Engineer: The surface this binder covers is a patch of helices and neighboring loops on the peptidase M12A domain of the zinc metalloproteinase nas-25, from Caenorhabditis elegans.

The target sequence is: QVQRDLTYRWPNNTVPYYVGNVTSTIKKSVRLAIEELQAWTCIRFQNVNEKYSDGDSVRIVDLGSCSSPIGRQQIGTQDVSLTKNCWGMGTAIHELMHAIGIEHTQSRSDRNRYLDILAQNIDNRDLPNFELLSPRLWANLVPYDYGSVMHYSADSFSNKDDEQTMLPKDRSFIETMGSMIPNFYDFDQINQYYQCY

The starting minibinder, 93 residues long, is: NLIPELLEFMKEQVEAAEKIEDIKTRDKQYKDALKEIEEYANFVKEELEKKLKDPNLSEAARKQAEEVLKVVEDVLELVDKKKAEFKIEKLKR

Predicted starting complex, target first:
């Protein structure tokens, strides 16, 4: 799902970025993630240096977690964070998709049509991660996709080993929910949002 | 060529996960790494098979697609072997 306020899109479909303090493995992961995104969309990532002053940019950095703001924040430099426990290319793609304006699939306002949330397996401190986003602020450009790289896995935030927190209502997706690579709808949603077509 | 490079990077992820000392962390990261390379390899296989059915495909493009498809199929065979070995090793514990 995407931000309805189009000022969160990156101008000219281009994300200026530079690599801060991260391991060489994270640098390679980010390079490969960028190449994959550029192969299937009109989004471009422009490598700049830290002194970039022509607009907003992304710094790739290790802040101890894997995270990103959603879309262009208009604050100069914004951080996409990757760390040693979540450094794979799939995680890098996930966080870069956040940076270009894509939010989690399971946070869609229509999520309860597709998922059962097993609150008994989720600690109270983690329940906010399952809150729905307002349809006034967020738009759904593609069908609900259990296999999206932006969808959590079935055991995300589980407080019990091997217990699930989310069950797909279509049980055929229980093993494939939460993909490690983007699929057609992941790219299609970007291409619609940035008018690549 | 991005496809072979991505496959090699994903193999490195599998190998890195094999070396993790904590069994729960190793099992999760190894399973995730195998899932990632399998999903990517299957996606690429399907796209290459569609491309190879195009009667207008040039001879050079056909040869390149067949070479990459061979690499992808070898990777899928390796993944199947590693998944079977992982299942056996986990049962022994």
């Amino acid at each position: 799902q995407v931000q309805r306020d189009l000022t969160y899109r990156w101008p000219n479909n281009t994300v200026p970025y530079y690599v801060g303090n991260v391991t060489s493995t994270i640098k390679k992961s980010v390079r490969l993630a960028i190449e994959e995104l550029q192969a299937w969309t009109c989004i471009r990532f422009q490598n700049v240096n830290e002194k970039y002053s022509d607009g907003d940019s992304v710094r790739i950095v290790d802040l101890g977690s894997c995270s990103s703001p959603i879309g262009r924040q208009q604050i100069g430099t914004q951080d996409v964070s990757l760390t040693k426990n979540c450094w794979g290319m799939g995680t890098a793609i996930h966080e870069l998709m956040h940076a270009i304006g894509i939010e989690h699939t399971q946070s869609r306002s229509d999520r309860n049509r597709y998922l059962d949330i097993l609150a008994q397996n989720i600690d109270n401190r983690d329940l906010p991660n399952f809150e729905l986003l307002s349809p006034r602020l967020w738009a759904n450009l593609v069908p609900y996709d259990y296999g999206s790289v932006m969808h959590y896995s079935a055991d995300s935030f589980s407080n019990k080993d091997d217990e699930q927190t989310m069950l797909p209502k279509d049980r055929s997706f229980i093993e494939t929910m939460g993909s490690m690579i983007p699929n057609f709808y992941d790219f299609d949603q970007i291409n619609q949002y940035y008018q690549c077509y | 060529n991005l496809i072979p490079e991505l496959l090699e990077f994903m193999k490195e992820q599998v190998e890195a996960a094999e070396k993790i000392e904590d069994i729960k962390t190793r099992d999760k990261q190894y399973k995730d790494a195998l899932k990632e390379i399998e999903e990517y390899a299957n996606f690429v296989k399907e796209e290459l098979e569609k491309k190879l059915k195009d009667p207008n495909l040039s001879e050079a493009a056909r040869k390149q697609a067949e070479e990459v498809l061979k690499v992808v199929e070898d990777v899928l065979e390796l993944v199947d072997k590693k998944k079977a070995e992982f299942k056996i090793e986990k049962l022994k514990r």

How does it sit there?

Analyst: At the outset it has no reliably predicted placement. All structures and changes in binding here come from computation, not measurement. Each mutant is compared with the reference, meaning the best design so far.

Engineer: What does E12S do, in the binder's first helix?

Analyst: It is an equally poor predicted binder. Trading charged glutamate for small, neutral serine leaves the placement uncertain, and the starting design remains the reference.

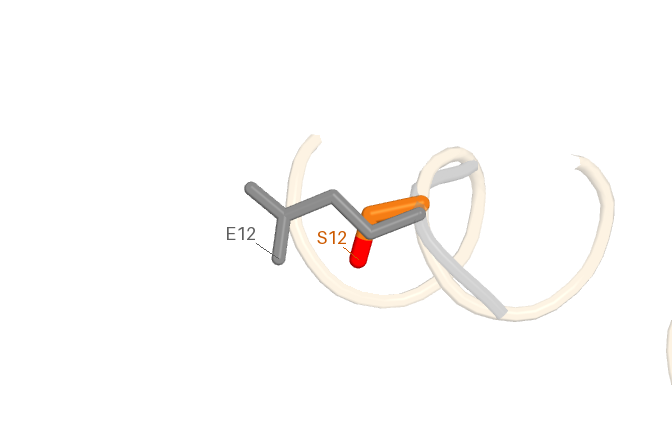
E12S is shown with the old binder laid onto the new pose, the old side chain gray and the new one orange; target residues, blue in other close-ups, are too distant to be drawn. Here and below, any dashes link polar atoms that lie close in one sampled model; the text follows the consensus of the predictions, so the two can differ.

Engineer: And E39Q, in the second helix?

Analyst: The calculation is essentially indifferent to it. Glutamine removes the charge at a similar size, but the binder still lacks a dependable pose, so the reference stays.

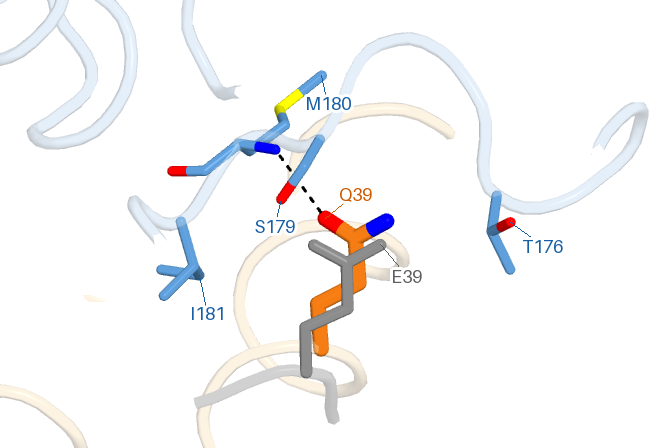
E39Q is shown with target Thr176, Ser179, Met180 and Ile181.

Engineer: What about E39Q together with V44Q, in the same helix?

Analyst: That pair is computed to be slightly favorable and becomes the reference. Since E39Q alone changes little, the gain may come from the more polar side chain at binder position 44 or from the combination. The pose is too uncertain for contacts to explain it.

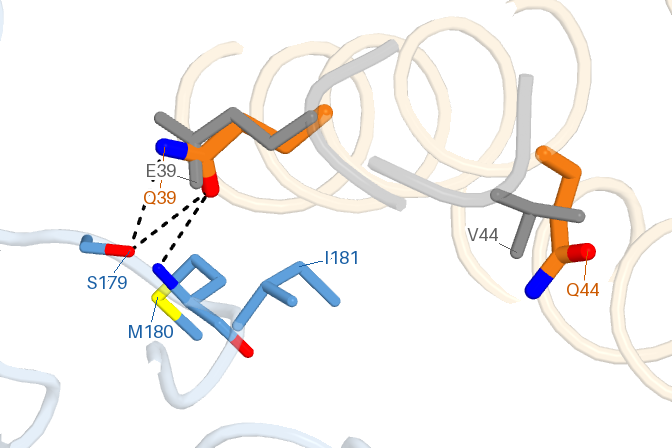
The E39Q, V44Q mutant is shown with target Ser179, Met180 and Ile181.

Engineer: How about K11L in the first helix with K24E in the second?

Analyst: This mutant is a poorer predicted binder and is dropped. One binder lysine turns hydrophobic and the other reverses charge, but neither swap is isolated and there are no trustworthy contacts to compare.

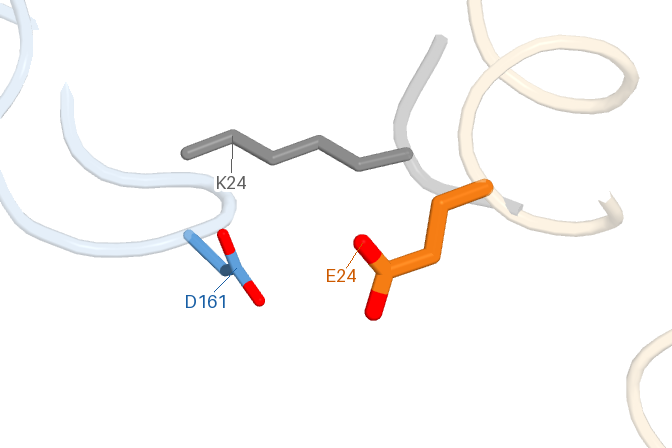
K24E is shown with target Asp161.

Engineer: And Q13N with T25Y, again one in each of those helices?

Analyst: Together they are predicted to weaken binding, so neither is kept. The binder gets a shorter amide at position 13 and an aromatic ring at 25. With its placement unresolved, the cause stays open.

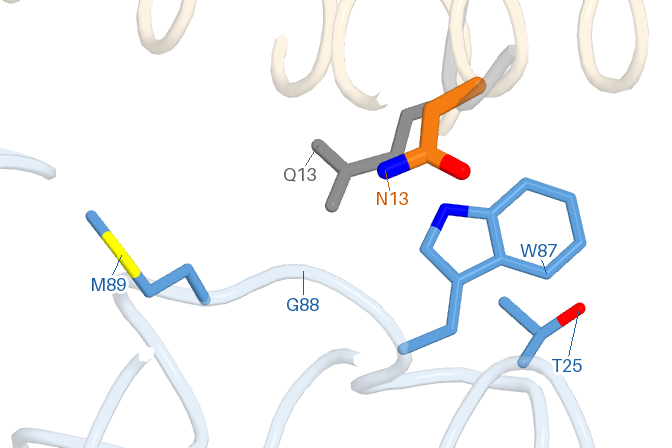
Q13N appears with target Thr25, Trp87, Gly88 and Met89.

Engineer: What happens with Q39V?

Analyst: It is disfavored by the calculation, and binder Gln39 stays. Valine branches close to the backbone, suits helices less well and has no amide for hydrogen bonding. Any of that could matter, though neither design has a settled pose.

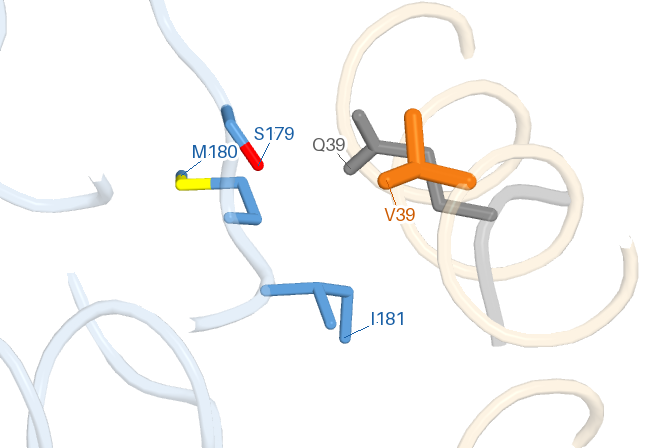
Q39V appears with target Ser179, Met180 and Ile181.

Engineer: Back in the first helix, what about E12W?

Analyst: That swap is computed to be unfavorable, so binder Glu12 remains. Neither a small polar group nor a large ring helps at this position, and no reliable contacts are available to say why.

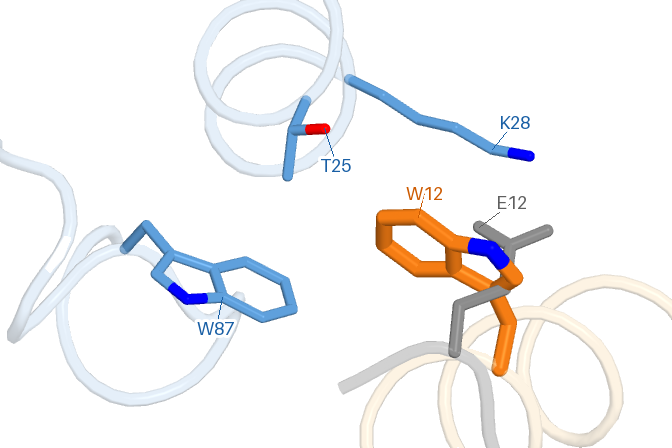
E12W is drawn with target Thr25, Lys28 and Trp87.

Engineer: And L6I, in the same helix?

Analyst: It is predicted to strengthen binding greatly, and this mutant becomes the reference. With Leu6 the binder has no dependable placement; now it has one, with its Ile6 resting against target Leu32 and Met89. Leucine and isoleucine are equal in size and both hydrophobic, so the likely difference is shape. Branching nearer the backbone may fit this nonpolar patch better, or settle the binder's own helices.

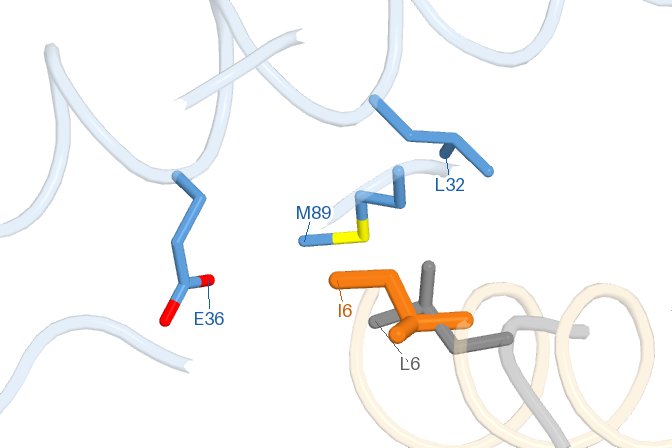
L6I is drawn with target Leu32, Glu36 and Met89.

Engineer: What does Y40F do, in the second helix?

Analyst: It is predicted to be tolerated, with no real gain, and is not carried forward. Either ring lies against target Ile181, which suggests that the hydroxyl is dispensable. Binder Asp32 and Lys35 pick up contact with target Met180, without shifting the outcome.

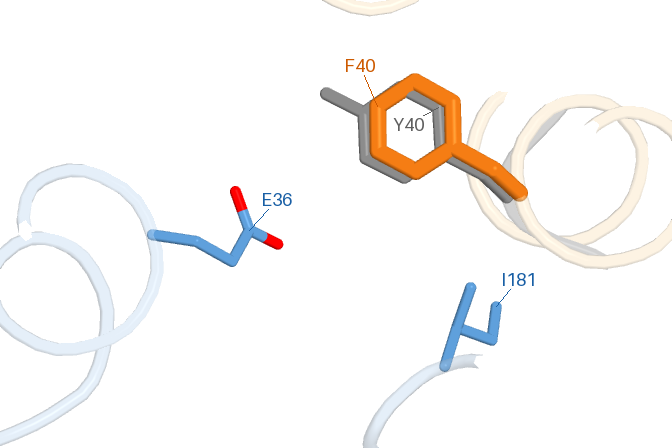
Y40F is shown with target Glu36 and Ile181.

Engineer: How does F9W fare when combined with Q39L?

Analyst: The pair is predicted to be severely damaging, and the reference stands. Binder Phe9 normally nestles among target Thr25, Lys28, Ser29, Leu32 and Trp87. Binder Gln39 lies against target Ser179 and Ile181 and hydrogen-bonds to the backbone of Met180. The mutant can no longer be placed reliably. Tryptophan may be too bulky, and leucine cannot make that hydrogen bond, but the two effects cannot be separated.

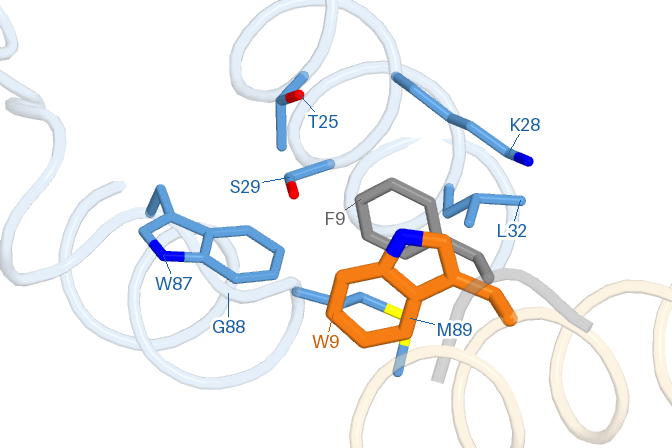
F9W is shown with target Thr25, Lys28, Ser29, Leu32, Trp87, Gly88 and Met89.

Engineer: And Y40I?

Analyst: This is a far poorer predicted binder, so Tyr40 stays. The tyrosine leans on target Ile181, whereas with isoleucine the whole pose becomes uncertain. Since phenylalanine is tolerated, the position seems to need a flat aromatic ring, and hydrophobicity alone appears insufficient.

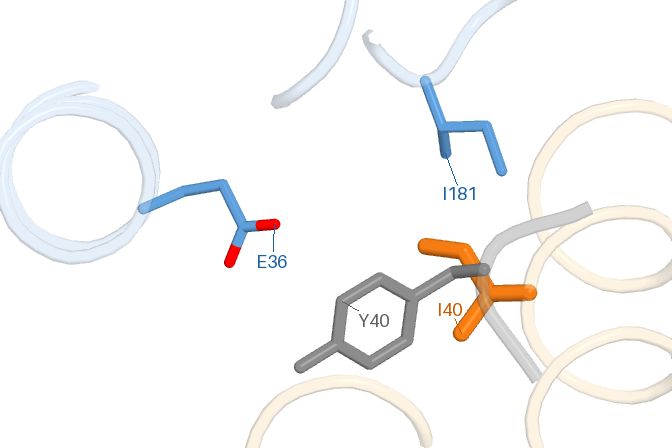
Y40I appears with target Glu36 and Ile181.

Engineer: What about E36S, also in the binder's second helix?

Analyst: It is slightly disfavored by the calculation and is not kept. Binder Glu36 hydrogen-bonds to the backbone of target Gly90 and touches Met180. Serine keeps the Met180 contact but loses the bond, probably because it is too short. Elsewhere, binder Gln39 loses contact with target Ile181, while binder Lys90 gains a salt bridge to target Asp162.

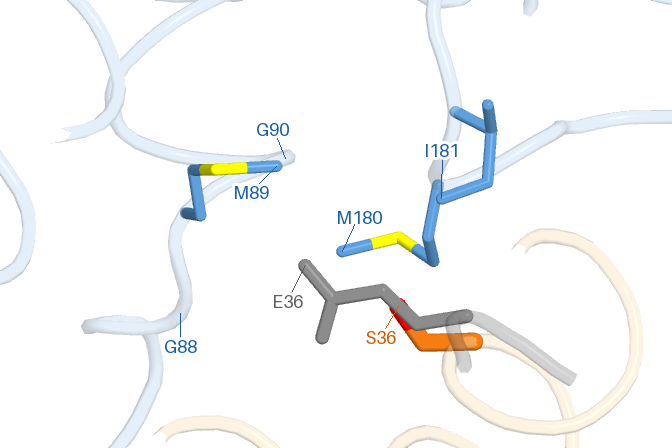
E36S appears with target Gly88, Met89, Gly90, Met180 and Ile181.

Engineer: And E36G, at the same position?

Analyst: That swap is predicted to be advantageous and joins the reference. Glycine also gives up the bond to target Gly90 and only grazes Met180 and Ile181, but binder Asp32 now meets target Met180. Perhaps removing the side chain lets the helix settle against this loop, while serine loses the bond without freeing enough room. The contacts alone do not establish that.

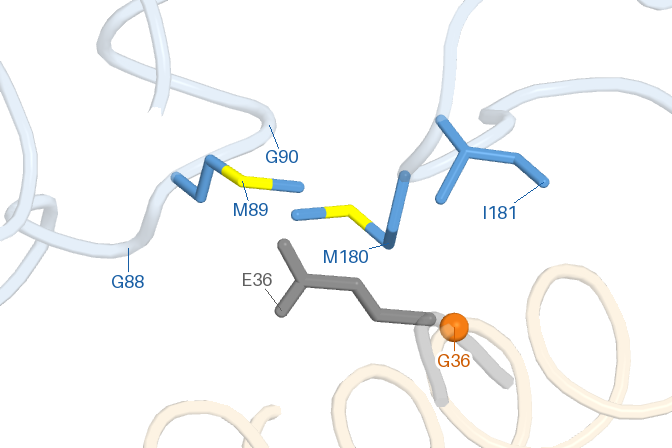
E36G is drawn with target Gly88, Met89, Gly90, Met180 and Ile181.

Engineer: In the third helix, what does L91A do?

Analyst: It is computed to be about neutral, leaving the reference unchanged. Neither leucine nor alanine has a lasting contact with the target there. The contacts of binder Asp32 with target Met180 and binder Tyr40 with target Ile181 drop away, at no evident cost.

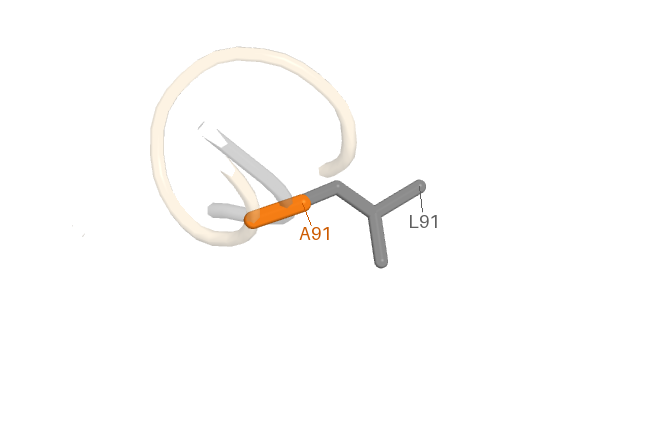
L91A is shown with no target residue near enough to draw.

Engineer: How about E47V, in the second helix?

Analyst: The swap is predicted to be tolerated, but brings no advantage and is not adopted. Binder Glu47 has no persistent target contact, and valine merely brushes target Trp40, presumably burying too little surface to matter. Binder Gln29 loses its hydrogen bond to the backbone of target Asn85, and binder Asp32 parts from target Met180.

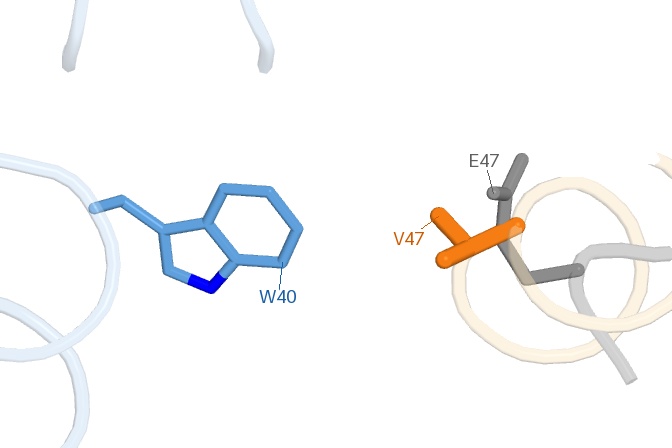
E47V is shown with target Trp40.

Engineer: And G36E together with E47V?

Analyst: That combination is predicted to weaken binding, so the reference holds. Where glycine only skims the surface, the restored binder Glu36 contacts target Gly88 and Met180 and hydrogen-bonds to the backbones of Met89 and Gly90. Binder position 47 has no stable contact before or after.

Binder Gln29 trades its bond to the backbone of target Asn85 for bonds to target Asn85 itself, Trp87 and the Lys84 backbone. Meanwhile binder Phe9 loses target Trp87, and binder Lys24 loses its salt bridge to target Asp161. Because E47V alone is neutral, G36E is the likelier cause. The added hydrogen bonds may come at the price of a poorer fit elsewhere.

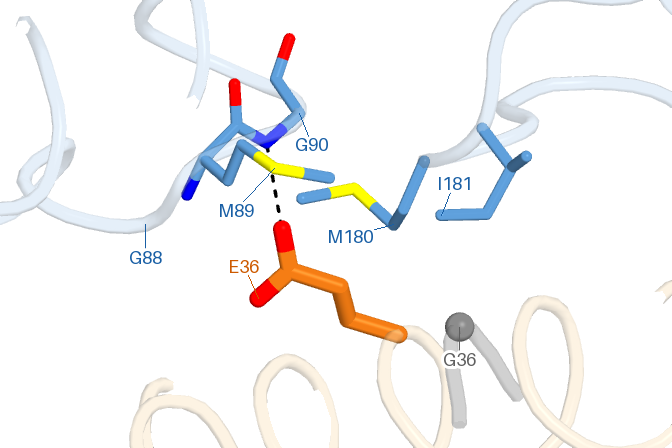
G36E is shown with target Gly88, Met89, Gly90, Met180 and Ile181.

Engineer: Which design comes out best overall?

Analyst: The one carrying L6I, E36G, E39Q and V44Q. It is a far better predicted binder than the start, although its modelled interface is only moderately confident.

Its sequence is: NLIPEILEFMKEQVEAAEKIEDIKTRDKQYKDALKGIEQYANFQKEELEKKLKDPNLSEAARKQAEEVLKVVEDVLELVDKKKAEFKIEKLKR

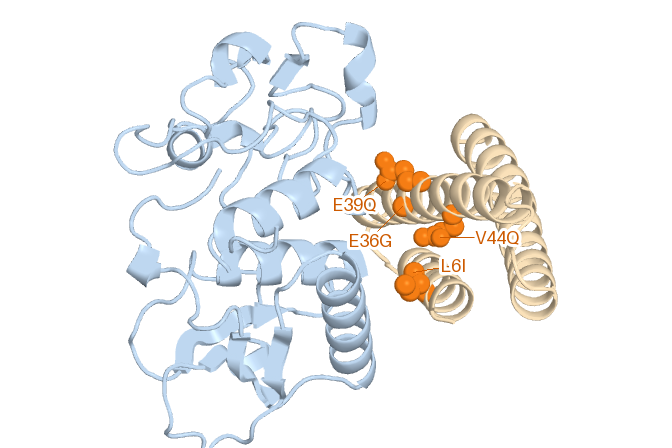
The whole final complex is shown with the target pale blue, the binder pale orange and the side chains that differ from the start as orange spheres.

Engineer: So what does this target want from a binder?

Analyst: The predictions favor closely fitted hydrophobic side chains on the first helix: binder Ile6 against target Leu32 and Met89, and binder Phe9 between the target helix bearing Leu32 and the loop bearing Trp87 and Met89. Around them, binder Leu2 meets target Glu35 and binder Gln13 meets target Trp87. Binder Glu5 forms a salt bridge with target Arg31, though it also lies near the like charge of target Glu35.

On the second helix, they favor glycine at 36, with glutamine at 39 and an aromatic ring at 40 both against target Ile181. Binder Asp32 rests on target Met180, and binder Lys24 pairs with target Asp161. Hydrogen bonds reach the target backbone at Asn85 from binder Gln29, and at Glu175 and Met177 from binder Lys35.

In the binder, the calculations argue against leucine at 6, tryptophan at 12, glutamate or serine at 36, valine at 39 and isoleucine at 40. They also disfavor F9W with Q39L, K11L with K24E, and Q13N with T25Y, each judged only as a pair. On this surface, predicted binding seems to depend more on side-chain shape than on added hydrogen bonds.